The target is a DUF3572 domain-containing protein from Rhodobacterales, possibly a single domain of it. Its site is largely helical, formed by the helix near the N-terminus together with neighbouring helices and loops. The binder is a nanobody.

Target sequence: MMNEATAQTIALNVLTWLAGDDDLFAIFMGSSGMSAQELAQRAGEAEVLAAVLDFVTMDDAWVLRWAEETGGAPTAPMEARMALPGGAQVNWT

Starting nanobody: QVQLQESGGGLVQAGGSLRLSCAASGNTISNYTMGWYRQAPGKEREFVAGIYRGLTVYADSVKGRFTISRDNAKNTVYLQMNSLKPEDTAVYYCAALDQFSEELYWGQGTQVTVSS

Here is the predicted structure of the unmutated complex.
């Protein structure tokens, strides 16, 4: 199981990648109800990082794009989500 | 394999400034997510700041006072710490994430002590 510091750092990488994609970032801001300013202020919070991972892992195509553009392992975002608070509760649908 | 060495810690009075450096060797830092964490005595290690490809993130407690930056030519990451407070006293650790291998590499830490 991935440790929490590693998971937080993967989530920061994903957030940073997401913020560089204007269209996808706008969708995330709309679904989360947070402005870019709020996200910048709160990006160190586990709750915000978990929300970023929840969003990106909704679509395999987004995860694969992240992996290609950053060089990350395609499994890393979901593994990171499971290591952050609330991860065990995600699989009800 | 990447190795990280922090430097620049020390004793400073409240309101002062320090600049921490994290020199990397064994691999280039340009594609890693780089970060600073800190650990005060009796507390858990906590996130301070992170940088990936020019975008930066900060913990709420340091926002506006600390700035993370990097110099790819020197393979080095910096943490500029301004307006220091006694509660910033901690061992500061540099970390490098290889998002492909999912490995987080740590430096040995540098002590920052802020006196009142």
């Amino acid at each position: 199981m991935m440790n929490e510091a590693t998971a937080q750092t993967i989530a920061l990488n994903v957030l940073t990648w997401l913020a560089g994609d204007d269209d996808l970032f706008a969708i995330f801001m709309g679904s989360s109800g947070m402005s870019a300013q709020e996200l910048a202020q709160r990006a160190g919070e586990a709750e915000v990082l978990a929300a970023v991972l929840d969003f990106v892992t909704m679509d395999d195509a987004w995860v694969l794009r992240w992996a290609e553009e950053t060089g990350g392992a395609p499994t890393a975002p979901m593994e990171a989500r499971m290591a952050l608070p609330g991860g065990a509760q995600v699989n009800w649908t | 394999q990447v190795q990280l060495q922090e430097s620049g810690g020390g004793l400073v009075q409240a309101g002062g400034s320090l600049r921490l450096s994290c020199a990397a060797s064994g691999n280039t830092i340009s594609n890693y997510t780089m970060g600073w964490y800190r650990q005060a005595p009796g507390k858990e290690r906590e996130f301070v700041a992170g940088i990936y490809r020019g975008l930066t993130v900060y913990a709420d407690s340091v926002k506006g006072r600390f700035t993370i930056s990097r110099d790819n030519a020197k393979n080095t990451v910096y943490l500029q710490m301004n307006s220091l407070k006694p509660e910033d006293t901690a061992v500061y650790y540099c970390a490098a994430l290889d998002q492909f291998s999912e490995e987080l590499y740590w430096g040995q830490g540098t002590q920052v002590t802020v006196s009142s």

All structures and changes in binding here are predictions, not measurements. Numbering runs sequentially along each chain and follows no antibody scheme. Each mutant carries swaps in the binder and is compared with the parent sequence, the best design up to that point.

## Mutant 1: position 55

Leucine 55 to arginine changes a CDR2 residue resting on target Thr16. The mutant ranks better and becomes the parent sequence. Arg55 keeps that contact and reaches target Ala19, so its extra length probably covers more of the helix.

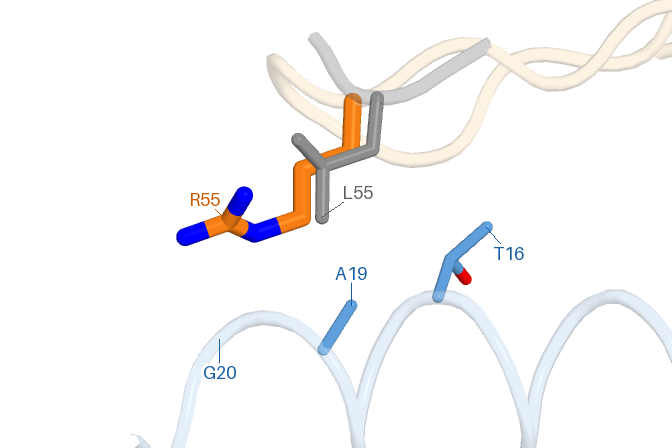
Leucine 55 to arginine, with the old side chain gray, the new one orange, and target Thr16, Ala19 and Gly20 blue. Each close-up shows one of several predicted models, with close polar atoms joined by dashes; only those that persist from model to model count as bonds in the text.

## Mutant 2: position 99

Glutamine 99 to asparagine shortens a CDR3 residue that hydrogen-bonds to the backbone of target Thr70, lies against Gly72 and pairs backbone to backbone with Ala73. It ranks far worse. No reliable pose emerges, but asparagine may be too short to hold this loop comfortably.

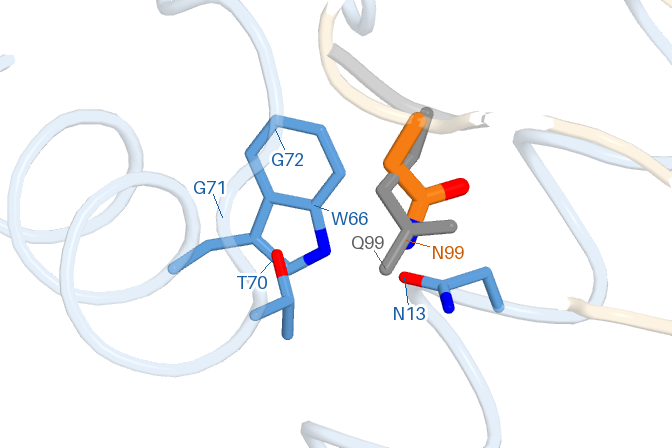
Glutamine 99 to asparagine, with target Trp66, Thr70 and Gly72.

## Mutant 3: position 53

Arginine 53 to leucine replaces a residue hydrogen-bonded to the backbone of target Glu69. The result is inferior by the score. Leu53 finds no lasting contact, presumably because its shorter, nonpolar side chain cannot supply that bond.

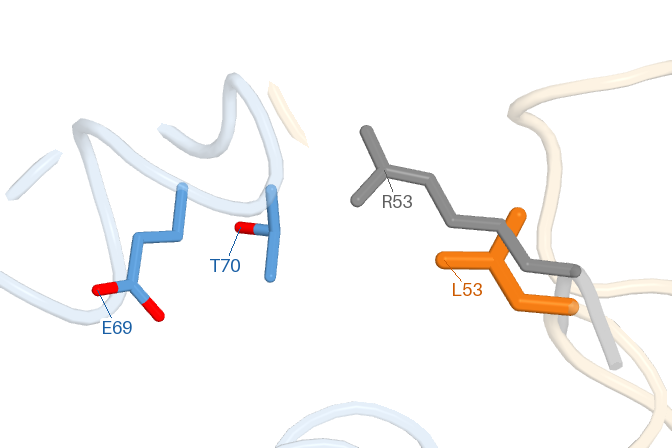
Arginine 53 to leucine, beside target Glu69 and Thr70.

## Mutant 4: position 52

Tyrosine 52 to glutamine exchanges a ring lying against target Thr16 and Thr70 for an amide. This mutant ranks worse. Gln52 touches target Thr16 and hydrogen-bonds to Asn13, which apparently does not make up for the ring's broad surface.

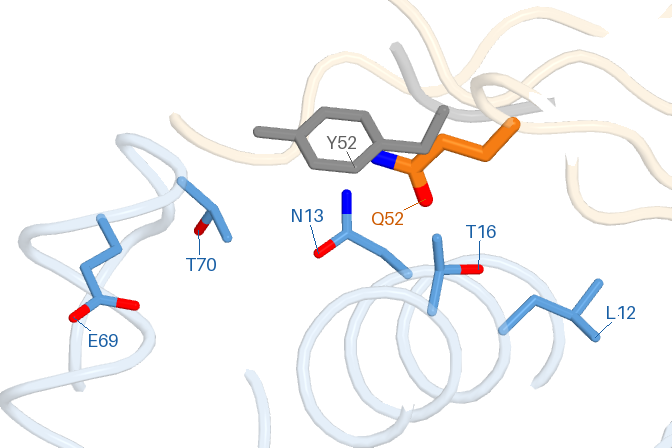
Tyrosine 52 to glutamine, with target Asn13, Thr16 and Thr70.

## Mutant 5: position 97

Leucine 97 to threonine alters the CDR3 residue seated on target Thr9 and Ile10. It is far inferior by the score. The complex cannot be placed with confidence; a small polar side chain may leave this patch poorly covered.

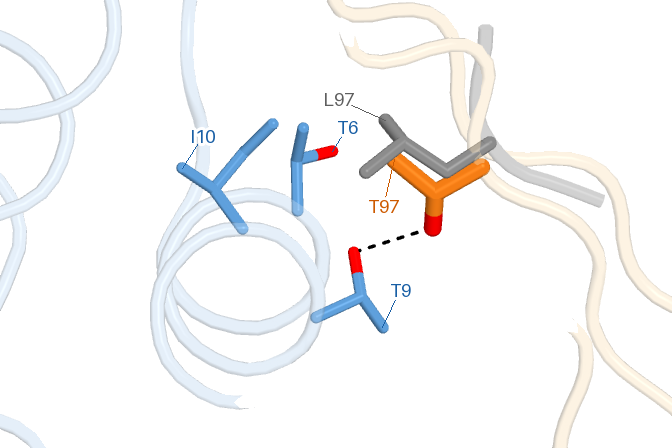
Leucine 97 to threonine, near target Thr6, Thr9 and Ile10.

## Mutant 6: position 100

Phenylalanine 100 to alanine trims a residue that only grazes target Gly71, Gly72 and Ala73. The mutant is superior by the score, and the swap joins Arg55 in the parent sequence. Ala100 brushes the same residues, so the contacts do not explain the gain.

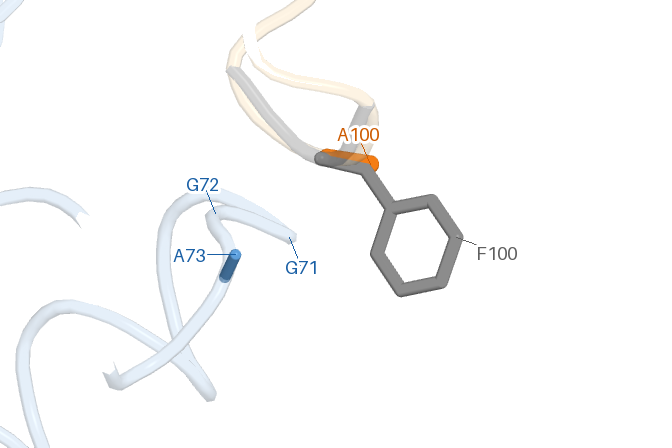
Phenylalanine 100 to alanine, beside target Gly71, Gly72 and Ala73.

## Mutant 7: positions 52 and 99

Tyrosine 52 to glutamine is paired with glutamine 99 to asparagine. In this parent sequence, Tyr52 leans on target Thr70, while Gln99 holds target Thr70, Gly72 and Ala73. The pair ranks far worse and yields no dependable pose, in keeping with each swap's earlier loss.

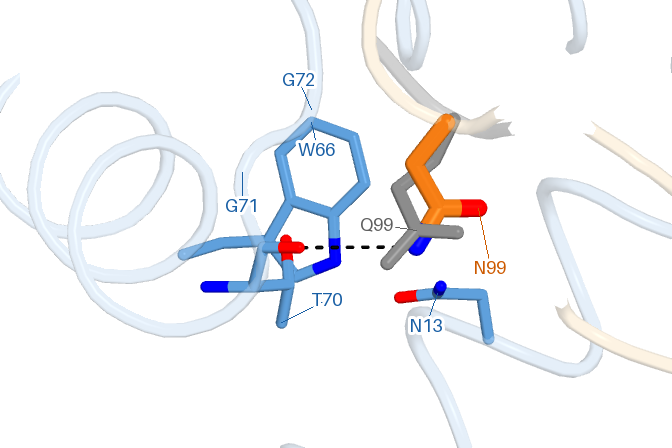
Glutamine 99 to asparagine, with target Asn13, Trp66 and Thr70.

## Mutant 8: position 52

Tyrosine 52 to glutamine now comes alone, replacing the ring against target Thr70. It ranks far worse, a steeper fall than before Ala100 was present. The pose is uncertain, so no contact accounts for the difference, though the swap's cost seems to depend on the surrounding sequence.

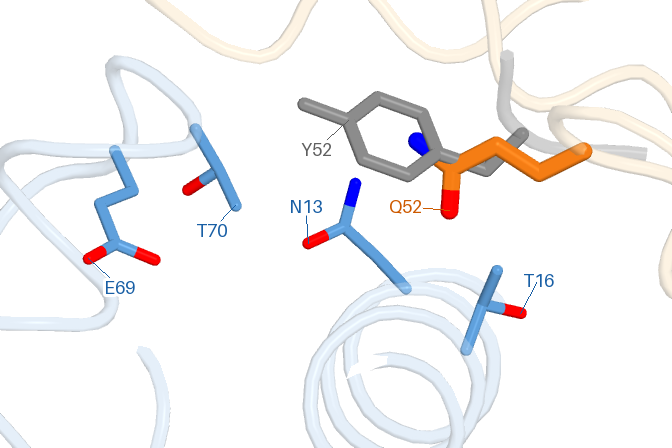
Tyrosine 52 to glutamine, near target Asn13, Thr16, Glu69 and Thr70.

## Mutant 9: positions 56 and 57

Threonine 56 to alanine accompanies valine 57 to tyrosine. Thr56 has no stable target contact, and Val57 sits on target Leu12 and Ala43. The mutant ranks better, and both swaps enter the parent sequence.

Tyr57 keeps valine's contacts, adds target Leu15 and hydrogen-bonds to Thr16, while Ala56 stays uninvolved. Elsewhere, binder Tyr37 gains packing against target Ala5, and binder Thr33 loses packing against target Asn13. Tyrosine plausibly suits a hydrophobic patch with a polar rim, but neither swap is tested alone.

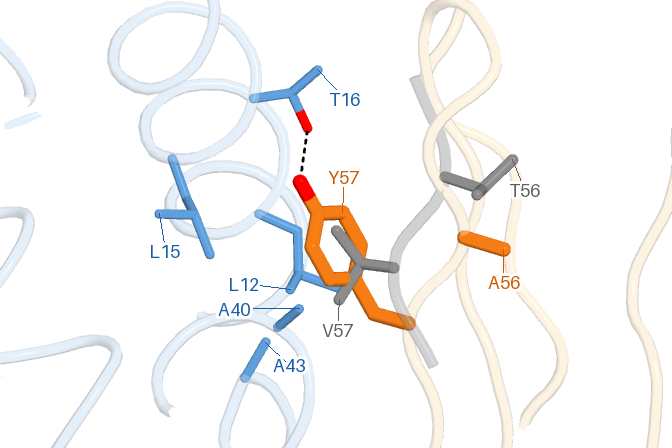
Valine 57 to tyrosine and threonine 56 to alanine, with target Leu12, Leu15, Thr16 and Ala43.

## Mutant 10: positions 52 and 100

The swaps are tyrosine 52 to phenylalanine and alanine 100 to leucine. Tyr52 now rests on target Asn13 and Thr16, and Ala100 skims target Gly71 through Ala73. By the score, the mutant is inferior. Both new residues keep those contacts, but binder Asn31 loses its hydrogen bond to the backbone of target Thr70. The missing hydroxyl or the renewed bulk at 100 could be responsible.

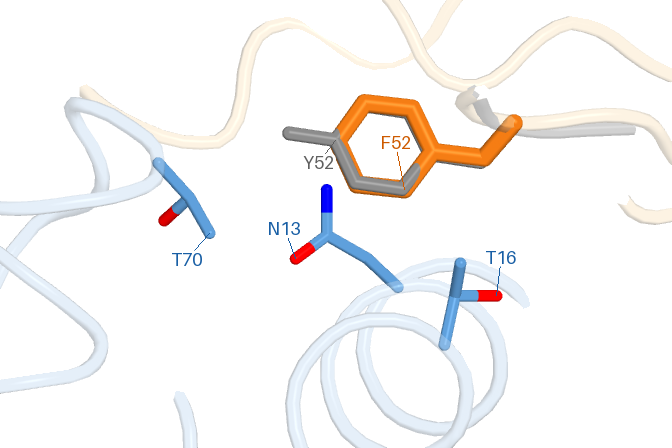
Tyrosine 52 to phenylalanine, with target Asn13, Thr16 and Thr70.

## Mutant 11: position 102

Glutamate 102 to asparagine neutralizes a residue that touches target Met2, Ala73 and Ala76, hydrogen-bonds to Thr75 and sits near the similarly charged Glu79. It ranks worse. Asn102 bonds to target Glu79 and touches Met2, Ile10 and Ala76. The Thr75 bond and binder Asn31's bond both disappear, which may outweigh any relief from repulsion.

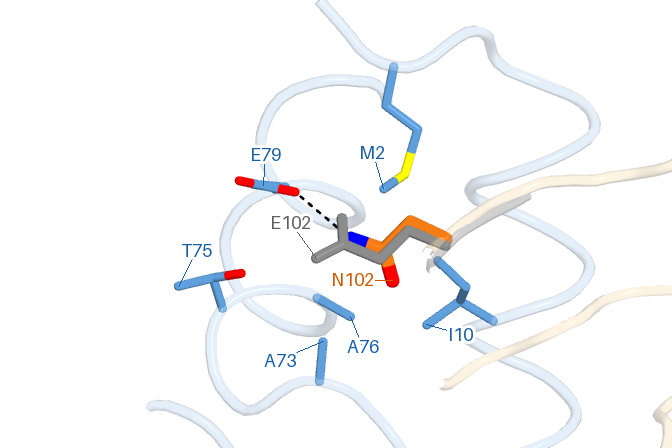
Glutamate 102 to asparagine, among target Met2, Ile10, Thr75 and Glu79.

## Mutant 12: positions 99 and 100

Glutamine 99 to asparagine comes with alanine 100 to proline. Gln99 bonds to target Thr70 and Ala73, beside Ala100's light contact with that loop. The mutant ranks far worse. Asn99 retains the Thr70 bond and the contact with target Gly72, but the backbone pairing with Ala73 is gone, as is binder Asn31's bond. Pro100 grazes target Gly71 and Ala73. A shorter amide beside a rigid proline may distort CDR3.

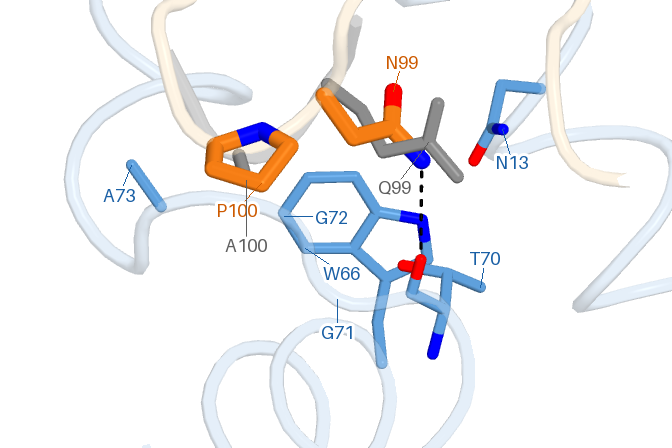
Glutamine 99 to asparagine and alanine 100 to proline, with target Thr70 through Ala73.

## Mutant 13: position 102

Glutamate 102 to proline replaces the acid that meets target Met2, Ala73, Thr75 and Ala76. The mutant ranks about level with the parent sequence, which stays unchanged. Pro102 touches only target Ile10 and Ala76. Nonpolar packing and less repulsion may offset the lost contacts, so the Thr75 bond appears dispensable.

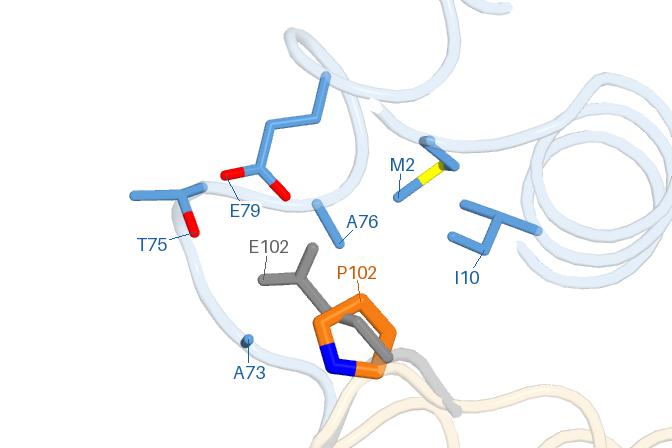
Glutamate 102 to proline, near target Ile10, Thr75, Ala76 and Glu79.

## Mutant 14: positions 55 and 104

Arginine 55 to glutamine is combined with leucine 104 to tyrosine. Arg55 lies on target Thr16, and Leu104 on target Ala5, Thr6 and Thr9. The combination is far inferior by the score. Those contacts persist and Tyr104 adds a hydrogen bond to Thr9, but binder Tyr37 loses its bond to the Ala5 backbone and binder Glu102 leaves target Met2. The larger ring may crowd the helix, though Gln55 could also contribute.

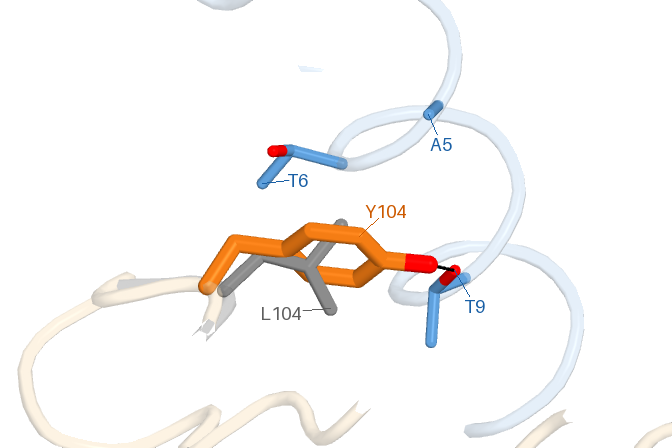
Leucine 104 to tyrosine, with target Ala5, Thr6 and Thr9.

## Mutant 15: position 99

Glutamine 99 to leucine puts a hydrocarbon where the binder engages target Thr70, Gly72 and Ala73. It ranks far worse. Leu99 instead meets target Asn13 and Trp66, binder Asn31 loses its bond, and binder Glu44 approaches the like charge of target Glu4. Losing the loop's hydrogen bonds is the likely cost.

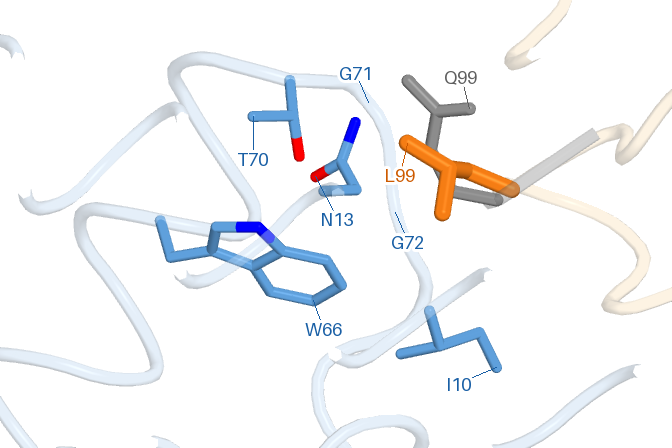
Glutamine 99 to leucine, with target Asn13, Trp66 and Thr70.

## Mutant 16: position 99

Glutamine 99 to isoleucine places a branched side chain at the residue bonded to target Thr70 and Ala73. The mutant is inferior by the score. Ile99 touches target Ile10, Asn13, Trp66 and Gly72 but makes neither bond. Binder Asn31 also loses its bond, and binder Glu102 releases target Ala73 and Thr75. Wider packing seems unable to replace the polar anchoring.

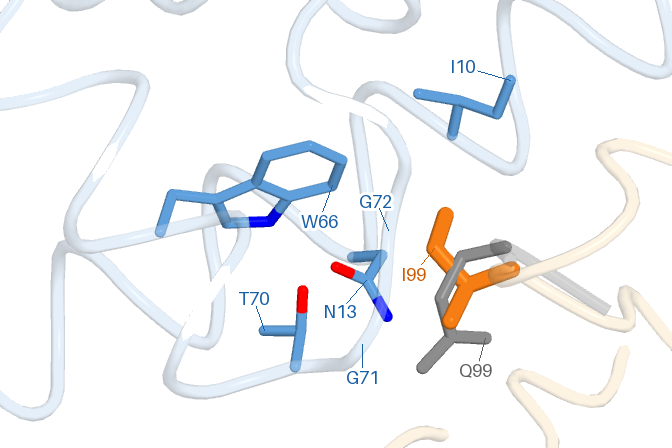
Glutamine 99 to isoleucine, among target Ile10, Asn13, Trp66 and Gly72.

## Mutant 17: positions 97 and 102

Leucine 97 to methionine joins glutamate 102 to methionine. Leu97 covers target Thr9 and Ile10, while Glu102 meets target Met2, Ala73, Thr75 and Ala76. Together they rank far worse. Met97 keeps leucine's partners, Met102 trades the Thr75 bond for contact with target Glu79, and binder Leu104 slips off Thr9. Flexible methionines may fit less snugly, but their effects cannot be separated.

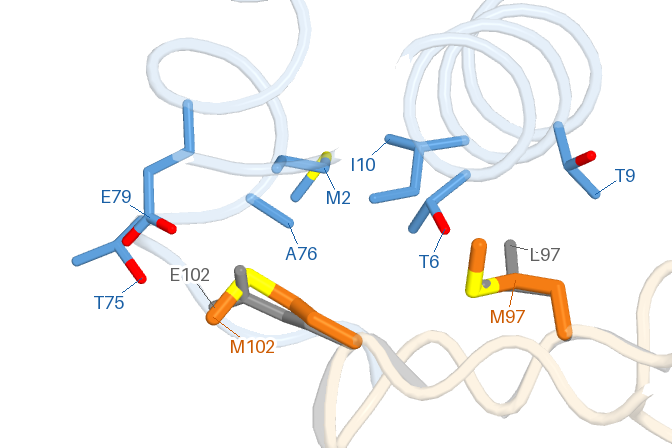
Glutamate 102 to methionine and leucine 97 to methionine, with target Thr9, Ile10, Thr75 and Glu79.

## Mutant 18: position 99

Glutamine 99 to phenylalanine brings a ring to the contact with target Thr70, Gly72 and Ala73. The mutant ranks far worse. No trustworthy pose results; the ring cannot donate the amide's hydrogen bond and may also be too bulky.

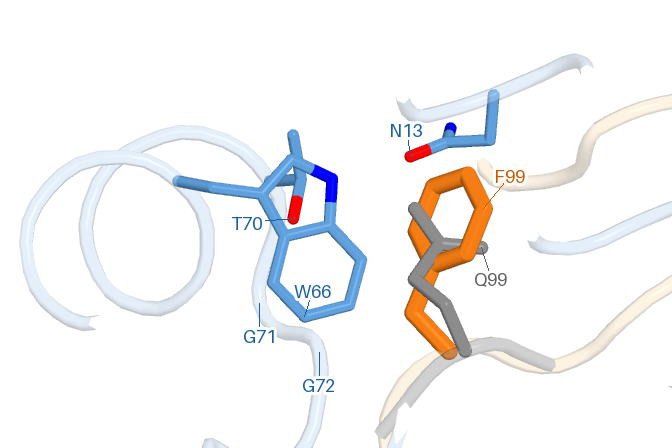
Glutamine 99 to phenylalanine, near target Trp66, Thr70 and Gly72.

## The resulting design

The best design is mutant 9, which ranks far better than the start and has a confidently predicted interface. It carries leucine 55 to arginine, threonine 56 to alanine, valine 57 to tyrosine and phenylalanine 100 to alanine.

Final sequence: QVQLQESGGGLVQAGGSLRLSCAASGNTISNYTMGWYRQAPGKEREFVAGIYRGRAYYADSVKGRFTISRDNAKNTVYLQMNSLKPEDTAVYYCAALDQASEELYWGQGTQVTVSS

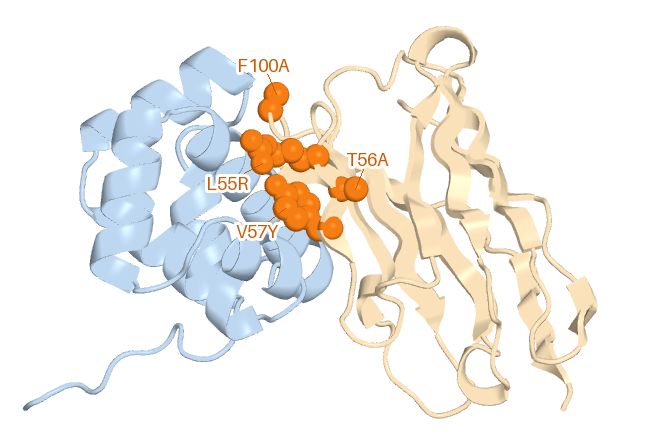
The final complex, with the target pale blue, the binder pale orange and side chains that differ from the start as orange spheres.

## What this target wants

The predictions favor a binder that covers the target's N-terminal helix and hydrogen-bonds to its backbone from Glu69 to Ala73. In CDR2, that means a tyrosine ring at 52, arginine at 53 to reach the backbone, and a long arginine at 55. Tyr57, tested only alongside Ala56, covers target Leu12, Leu15 and Ala43.

In CDR3, they favor glutamine at 99 for its length and polarity, leucines at 97 and 104 against the helix, and a small alanine at 100. Position 102 accepts glutamate or proline about equally. Binder Asn31, Thr33, Tyr37, Phe47, Lys63 and Trp106 complete the modelled interface, with alternatives untested.

The predictions argue against shortening Gln99 or making it hydrophobic, removing the ring at 52, and placing leucine at 53, threonine at 97 or asparagine at 102. They favor new contacts that leave the existing hydrogen bonds to the target's backbone intact.